Q: A phenylalanine sits amid the site on this target, an HTH cro/C1-type domain-containing protein from the Terrabacteria group.

The target sequence is: MTNILQNEYRPDYVSAPGETLLETLNAMGMSQAELAKRMERPIKTINEIIQGKATITAETALQLERVLRIPASFWLKREQRYRESLAR

The starting design, a 67-residue minibinder, is: MKEETVRVSVKLAREFYLQNREELAKPENLEEQIDKAMSYFSVLIGEDPEIYRRVREEATKVIRELQ

Here is the predicted structure of the unmutated complex.
Amino acid sequence: MTNILQNEYRPDYVSAPGETLLETLNAMGMSQAELAKRMERPIKTINEIIQGKATITAETALQLERVLRIPASFWLKREQRYRESLAR
Amino acid sequence: MKEETVRVSVKLAREFYLQNREELAKPENLEEQIDKAMSYFSVLIGEDPEIYRRVREEATKVIRELQ
């Protein structure tokens, strides 16, 4: 059996959605506390998303879009792709 | 600060491309895909033309290497 490395190629690594969120905030110069205030959510909720302890729901994705002007679909697809990468 | 913005913007453009890869046309439409990504992340990129140019150039390179 020669099913070796040729079909185990991972060039499109998918980072966690919370990591992406944190990096975006840092690049914008926005604190997690400020994000939580603008989203009208508790800072604990934001912390949990960033730490990967909570998923990005549709409601959260829409709030992120309103505040960051990044489409909710980006966040939801990001969550989906990340979960898919974990299942593999 | 400018380096961080460029790095994160390029990473976001890469993730945007990967998320939509099943729907993306062949490489000949790459410039339109880059333009859409730049628009989606315009608040992060801001109004600095140097940042815009660098993000566009680097994102194009990274995405072309993924094809």

How are swaps in the binder judged?

A: The structures are predicted, and every verdict on binding is computed from their interfaces, not measured. Each trial alters the incumbent, the best design so far, and is compared with it. Swaps carry forward only when they bring a predicted gain.

Q: What does F16→I/L18→K do?

A: It causes a large predicted loss. In the binder's first helix, F16 grazes target F74 and L18 grazes target R81; afterward, the binder cannot be placed reliably. Losing the aromatic ring may hurt, as may putting lysine near a positive arginine, but the trial cannot separate the two.

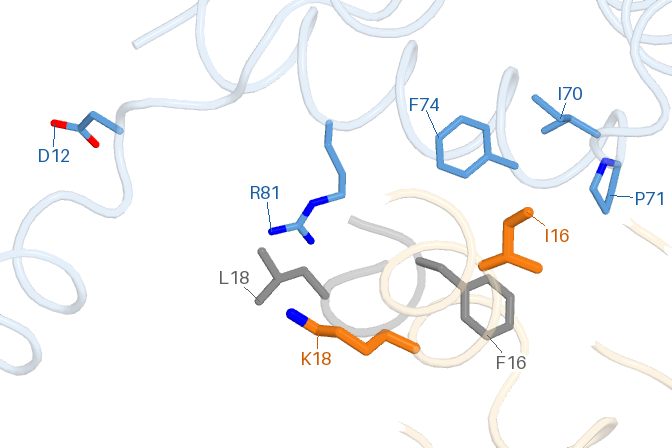
F16→I/L18→K near target F74 and R81, with old side chains gray, new ones orange and target residues blue. Each close-up shows one of several predicted models, with close polar atoms joined by dashes; the text goes by what most predictions agree on, which may be fewer bonds.

Q: And Q19→N/V43→I?

A: The prediction is about level. The shorter N19 keeps the hydrogen bond to the backbone of target F74 and still rests on target K77, but stops packing against target F74 and R78. I43 extends its contact from target R69 to M28 and L68 as well. The effects may cancel, or both may be small.

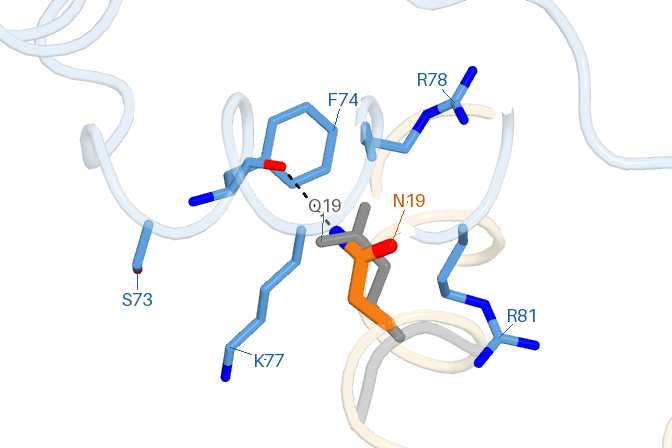
Q19→N beside target F74, K77 and R78.

Q: How does T5→V/L44→V fare?

A: This design is more likely to bind, by the model, and becomes the incumbent. T5 only brushes target A27, whereas V5 settles against it, plausibly because a methyl suits alanine better than a hydroxyl does. In the second helix, V44 keeps leucine's contact with target M28 but gives up target A27. Neither swap can take the credit alone.

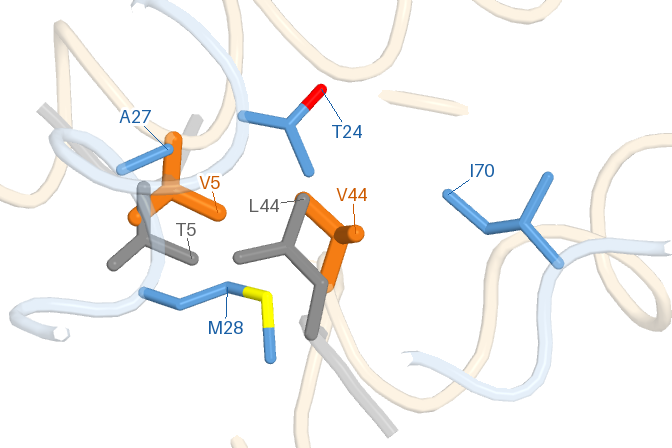
T5→V/L44→V with target T24, A27, M28 and I70.

Q: What comes of L66→W?

A: A predicted loss. Neither leucine nor tryptophan holds a contact with the target from this spot in the third helix. Elsewhere, binder N20 gains a hydrogen bond to target K77 and binder V43 meets target M28, so the contacts do not explain the decline.

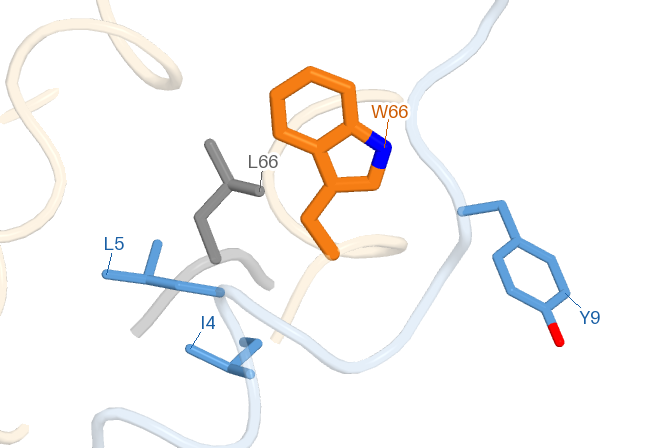
L66→W with target I4, L5 and Y9.

Q: What about R21→I/Q67→W?

A: By the model, the pair is less likely to bind. Position 21 has no lasting target contact either way, while the terminal tryptophan skims target M1, a contact glutamine lacks. Binder K11 also stops packing against target E23. Exposing two hydrophobic side chains might be unfavorable, but the cause is unclear.

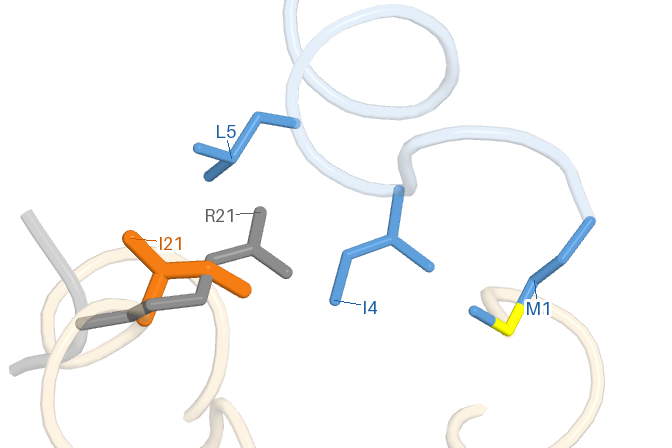
R21→I with target M1, I4 and L5.

Q: What happens with E23→K/V44→A?

A: The predicted loss is large. Beforehand, binder E23 lightly touches target K77 and binder V44 lies against target M28; afterward, no dependable arrangement of the complex emerges. The new lysine may repel the target's lysine, and alanine may be too short to cover the methionine. Either or both could be responsible.

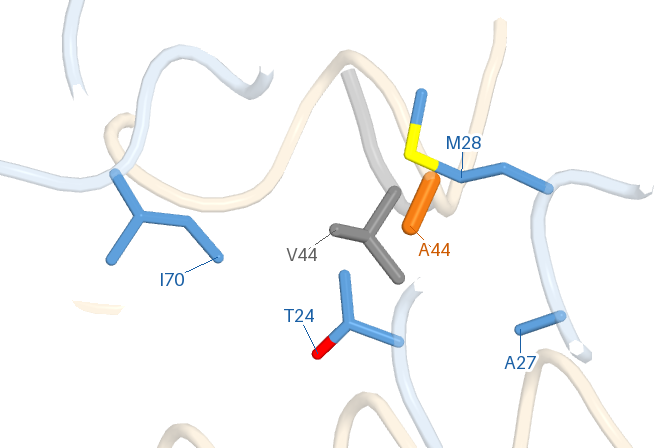
V44→A with target T24, A27, M28 and I70.

Q: And F41→I alone?

A: That makes binding less likely, by the model. From the second helix, F41 presses on target I70 and F74, while isoleucine keeps hold of neither. Binder K11 also loses its packing on target E23. Both side chains are hydrophobic, so the ring's reach and flat shape are probably what this patch needs.

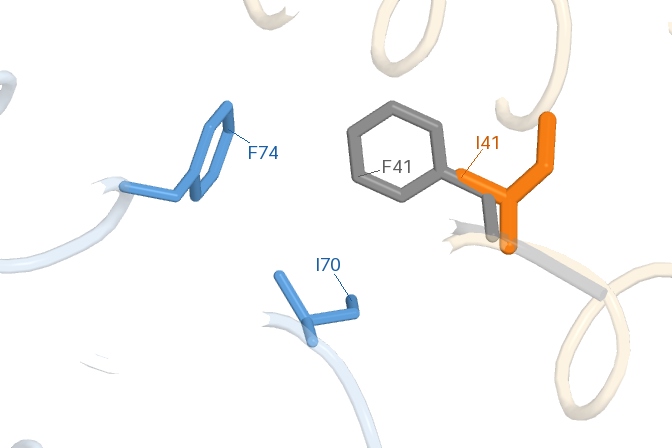
F41→I beside target I70 and F74.

Q: Where does F16→Y/Y40→K lead?

A: To a predicted gain, and both swaps join the incumbent. Y16 lies against target F74, as F16 does by this stage, and K40 takes over tyrosine's contact with target P71, presumably through its hydrocarbon stem. Binder N20 picks up a hydrogen bond to target K77, and binder V43 reaches target M28. Those additions also accompany L66→W, so they are an incomplete explanation, and neither swap is tested alone.

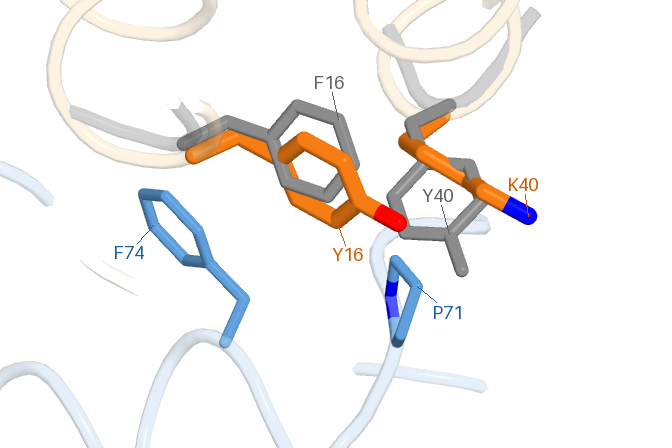
F16→Y/Y40→K with target P71 and F74.

Q: What does S42→P change?

A: Little in the prediction, so serine stays. S42 has no stable target contact, and proline only grazes target R69. Proline lacks the backbone hydrogen that helices normally use for hydrogen bonding, yet no clear penalty appears at this point in the second helix.

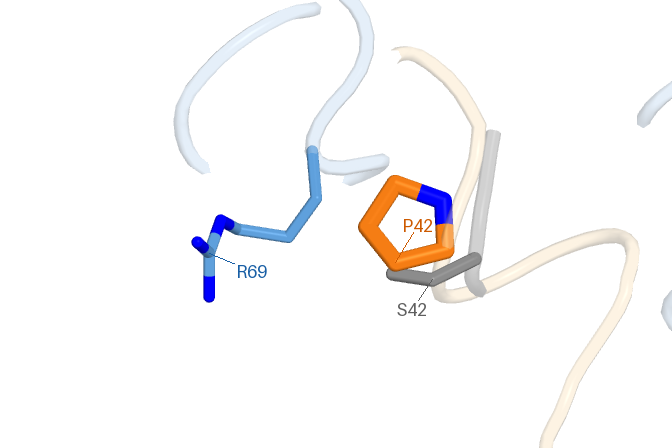
S42→P near target R69.

Q: How about E3→D?

A: Binding is about as likely as before, by the model, and the incumbent stands. This early position in the first helix engages the target with neither side chain, and the swap preserves the negative charge.

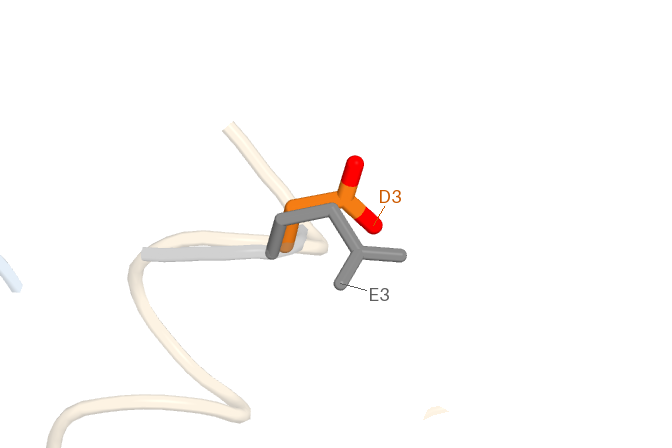
E3→D, with no target residue close enough to draw.

Q: What is the result of V43→A?

A: It brings a predicted gain and is carried forward. V43 sits against target M28, L68 and R69, whereas alanine only brushes them. A smaller side chain may let the second helix seat more comfortably. That is tentative, since the larger isoleucine shows no clear cost when paired with Q19→N in an earlier design.

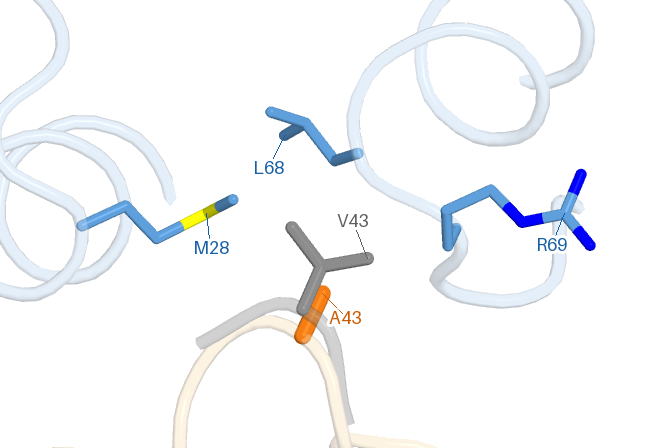
V43→A beside target M28, L68 and R69.

Q: And E4→T/N29→T?

A: The design is far less likely to bind, by the model. E4 skims target N26 and A27, while T4 rests more fully on that alanine. Binder position 29, in a loop, has no regular target contact in either form. The pair removes a negative charge and may alter the loop, but the contacts do not account for the drop.

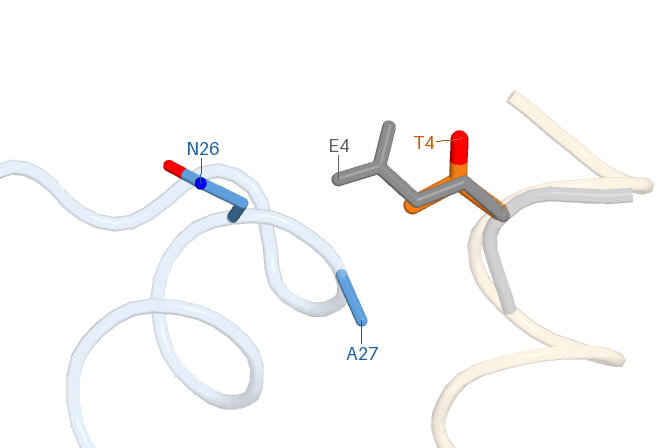
E4→T near target N26 and A27.

Q: How does L18→E turn out?

A: Essentially unchanged in the prediction, so leucine remains. L18 leans on target R81, and glutamate forms a salt bridge with it instead. The charge pair may merely repay the lost packing and the cost of shedding water.

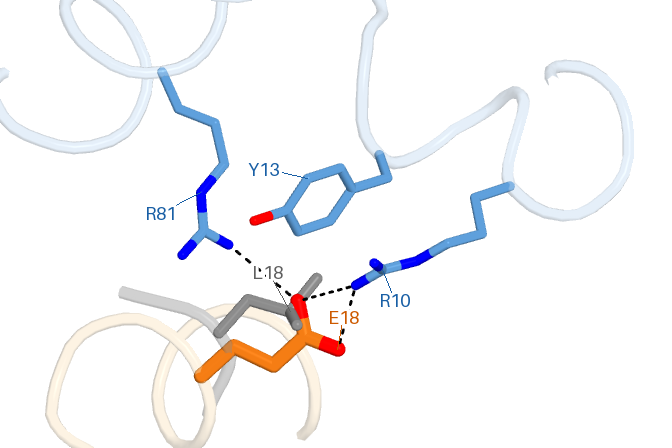
L18→E with target R10, Y13 and R81.

Q: What follows from Y52→Q?

A: Neither a clear predicted gain nor a loss, and tyrosine is retained. This third-helix position makes no consistent contact with the target before or after, which may be why the ring is dispensable.

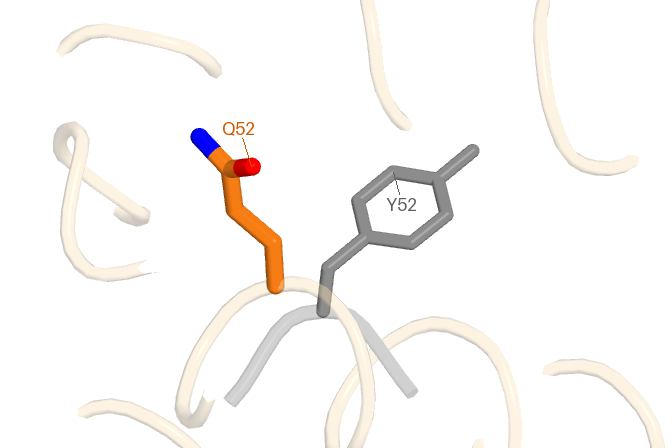
Y52→Q, with no target residue near enough to show.

Q: What about V8→I/A43→G?

A: A large predicted loss results. I8 contacts target E23 and A27 just as valine does. G43 still grazes target M28 but loses alanine's light touch on target L68 and R69, and binder E15 loses its salt bridge to target R81. Glycine may loosen the second helix, or isoleucine may crowd the interface; the trial does not say which.

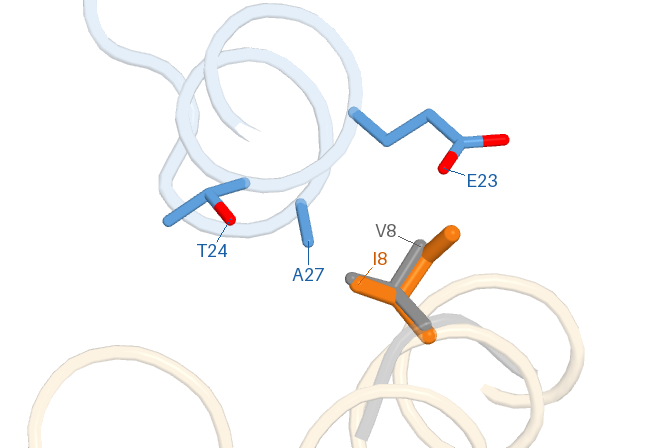
V8→I with target E23, T24 and A27.

Q: How does Q19→F compare?

A: It is less likely to bind, by the model. Q19 packs against target F74 and K77 and hydrogen-bonds to the former's backbone. Phenylalanine spreads onto target R78 and R81 too, and its own backbone bonds to target K77, but a ring cannot replace the amide's hydrogen bond. The bridge from binder E15 to target R81 also goes. Those polar links seem to outweigh extra packing, consistent with asparagine being tolerated here.

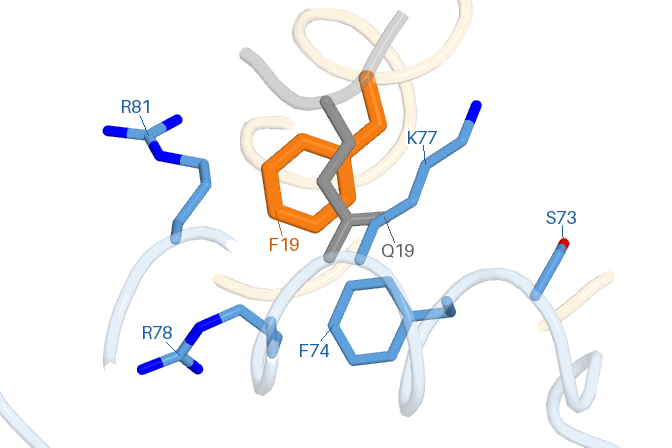
Q19→F among target F74, K77, R78 and R81.

Q: And L12→M/F41→I?

A: The model gives a large predicted loss. M12 adds target I70 to leucine's contact with target F74, but I41 again lets go of both. Binder K11 gains a salt bridge to target E19 and binder Q19 reaches target R78, while binder E15 loses its bridge to target R81 and binder V44 leaves target M28. Methionine apparently cannot substitute for the missing ring. Its own effect is uncertain, because the incumbent has changed since the trial of F41→I alone.

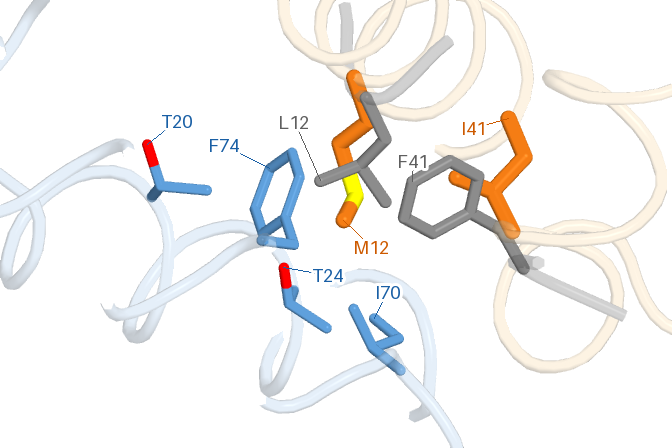
L12→M/F41→I with target T20, T24, I70 and F74.

Q: Which design is best overall?

A: The one carrying T5→V/F16→Y/Y40→K/V43→A/L44→V. It is far more likely to bind than the start, by the model, and its interface is predicted with confidence.

Its sequence is: MKEEVVRVSVKLAREYYLQNREELAKPENLEEQIDKAMSKFSAVIGEDPEIYRRVREEATKVIRELQ

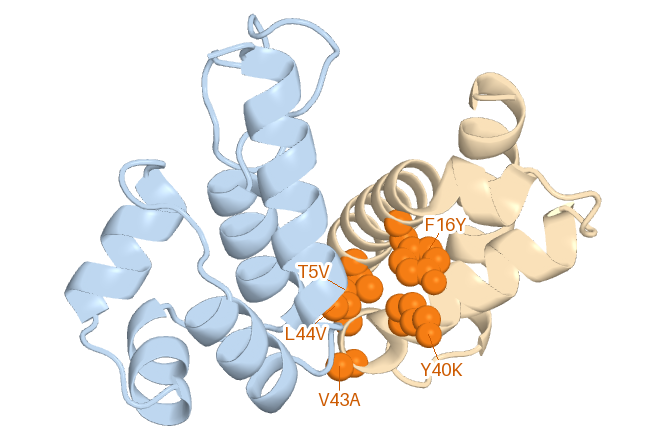
The whole final complex, with the target pale blue, the binder pale orange and side chains that differ from the start as orange spheres.

Q: What does this target want from a binder?

A: The predictions favor hydrophobic cover for target F74, supplied by binder L12, an aromatic residue at 16 and F41, which also reaches target I70. Compact nonpolar side chains suit the neighboring surface, with binder V5 and V8 on target A27, binder V44 on target M28, and alanine at 43. Binder K40 lies against target P71.

Around that core, the favored design uses polar partners. Binder K11 pairs with target E23, and binder E15 with target R78 and R81. The amides of binder Q19 and N20 bond to the target's F74 backbone and K77, respectively. Position 18 accepts leucine or glutamate.

The predictions disfavor isoleucine at 41, phenylalanine at 19 and tryptophan at 66. Less certainly, because the evidence comes from paired swaps, they argue against losing the ring at 16, placing lysine near target K77 or R81, and shrinking 44 to alanine or 43 to glycine.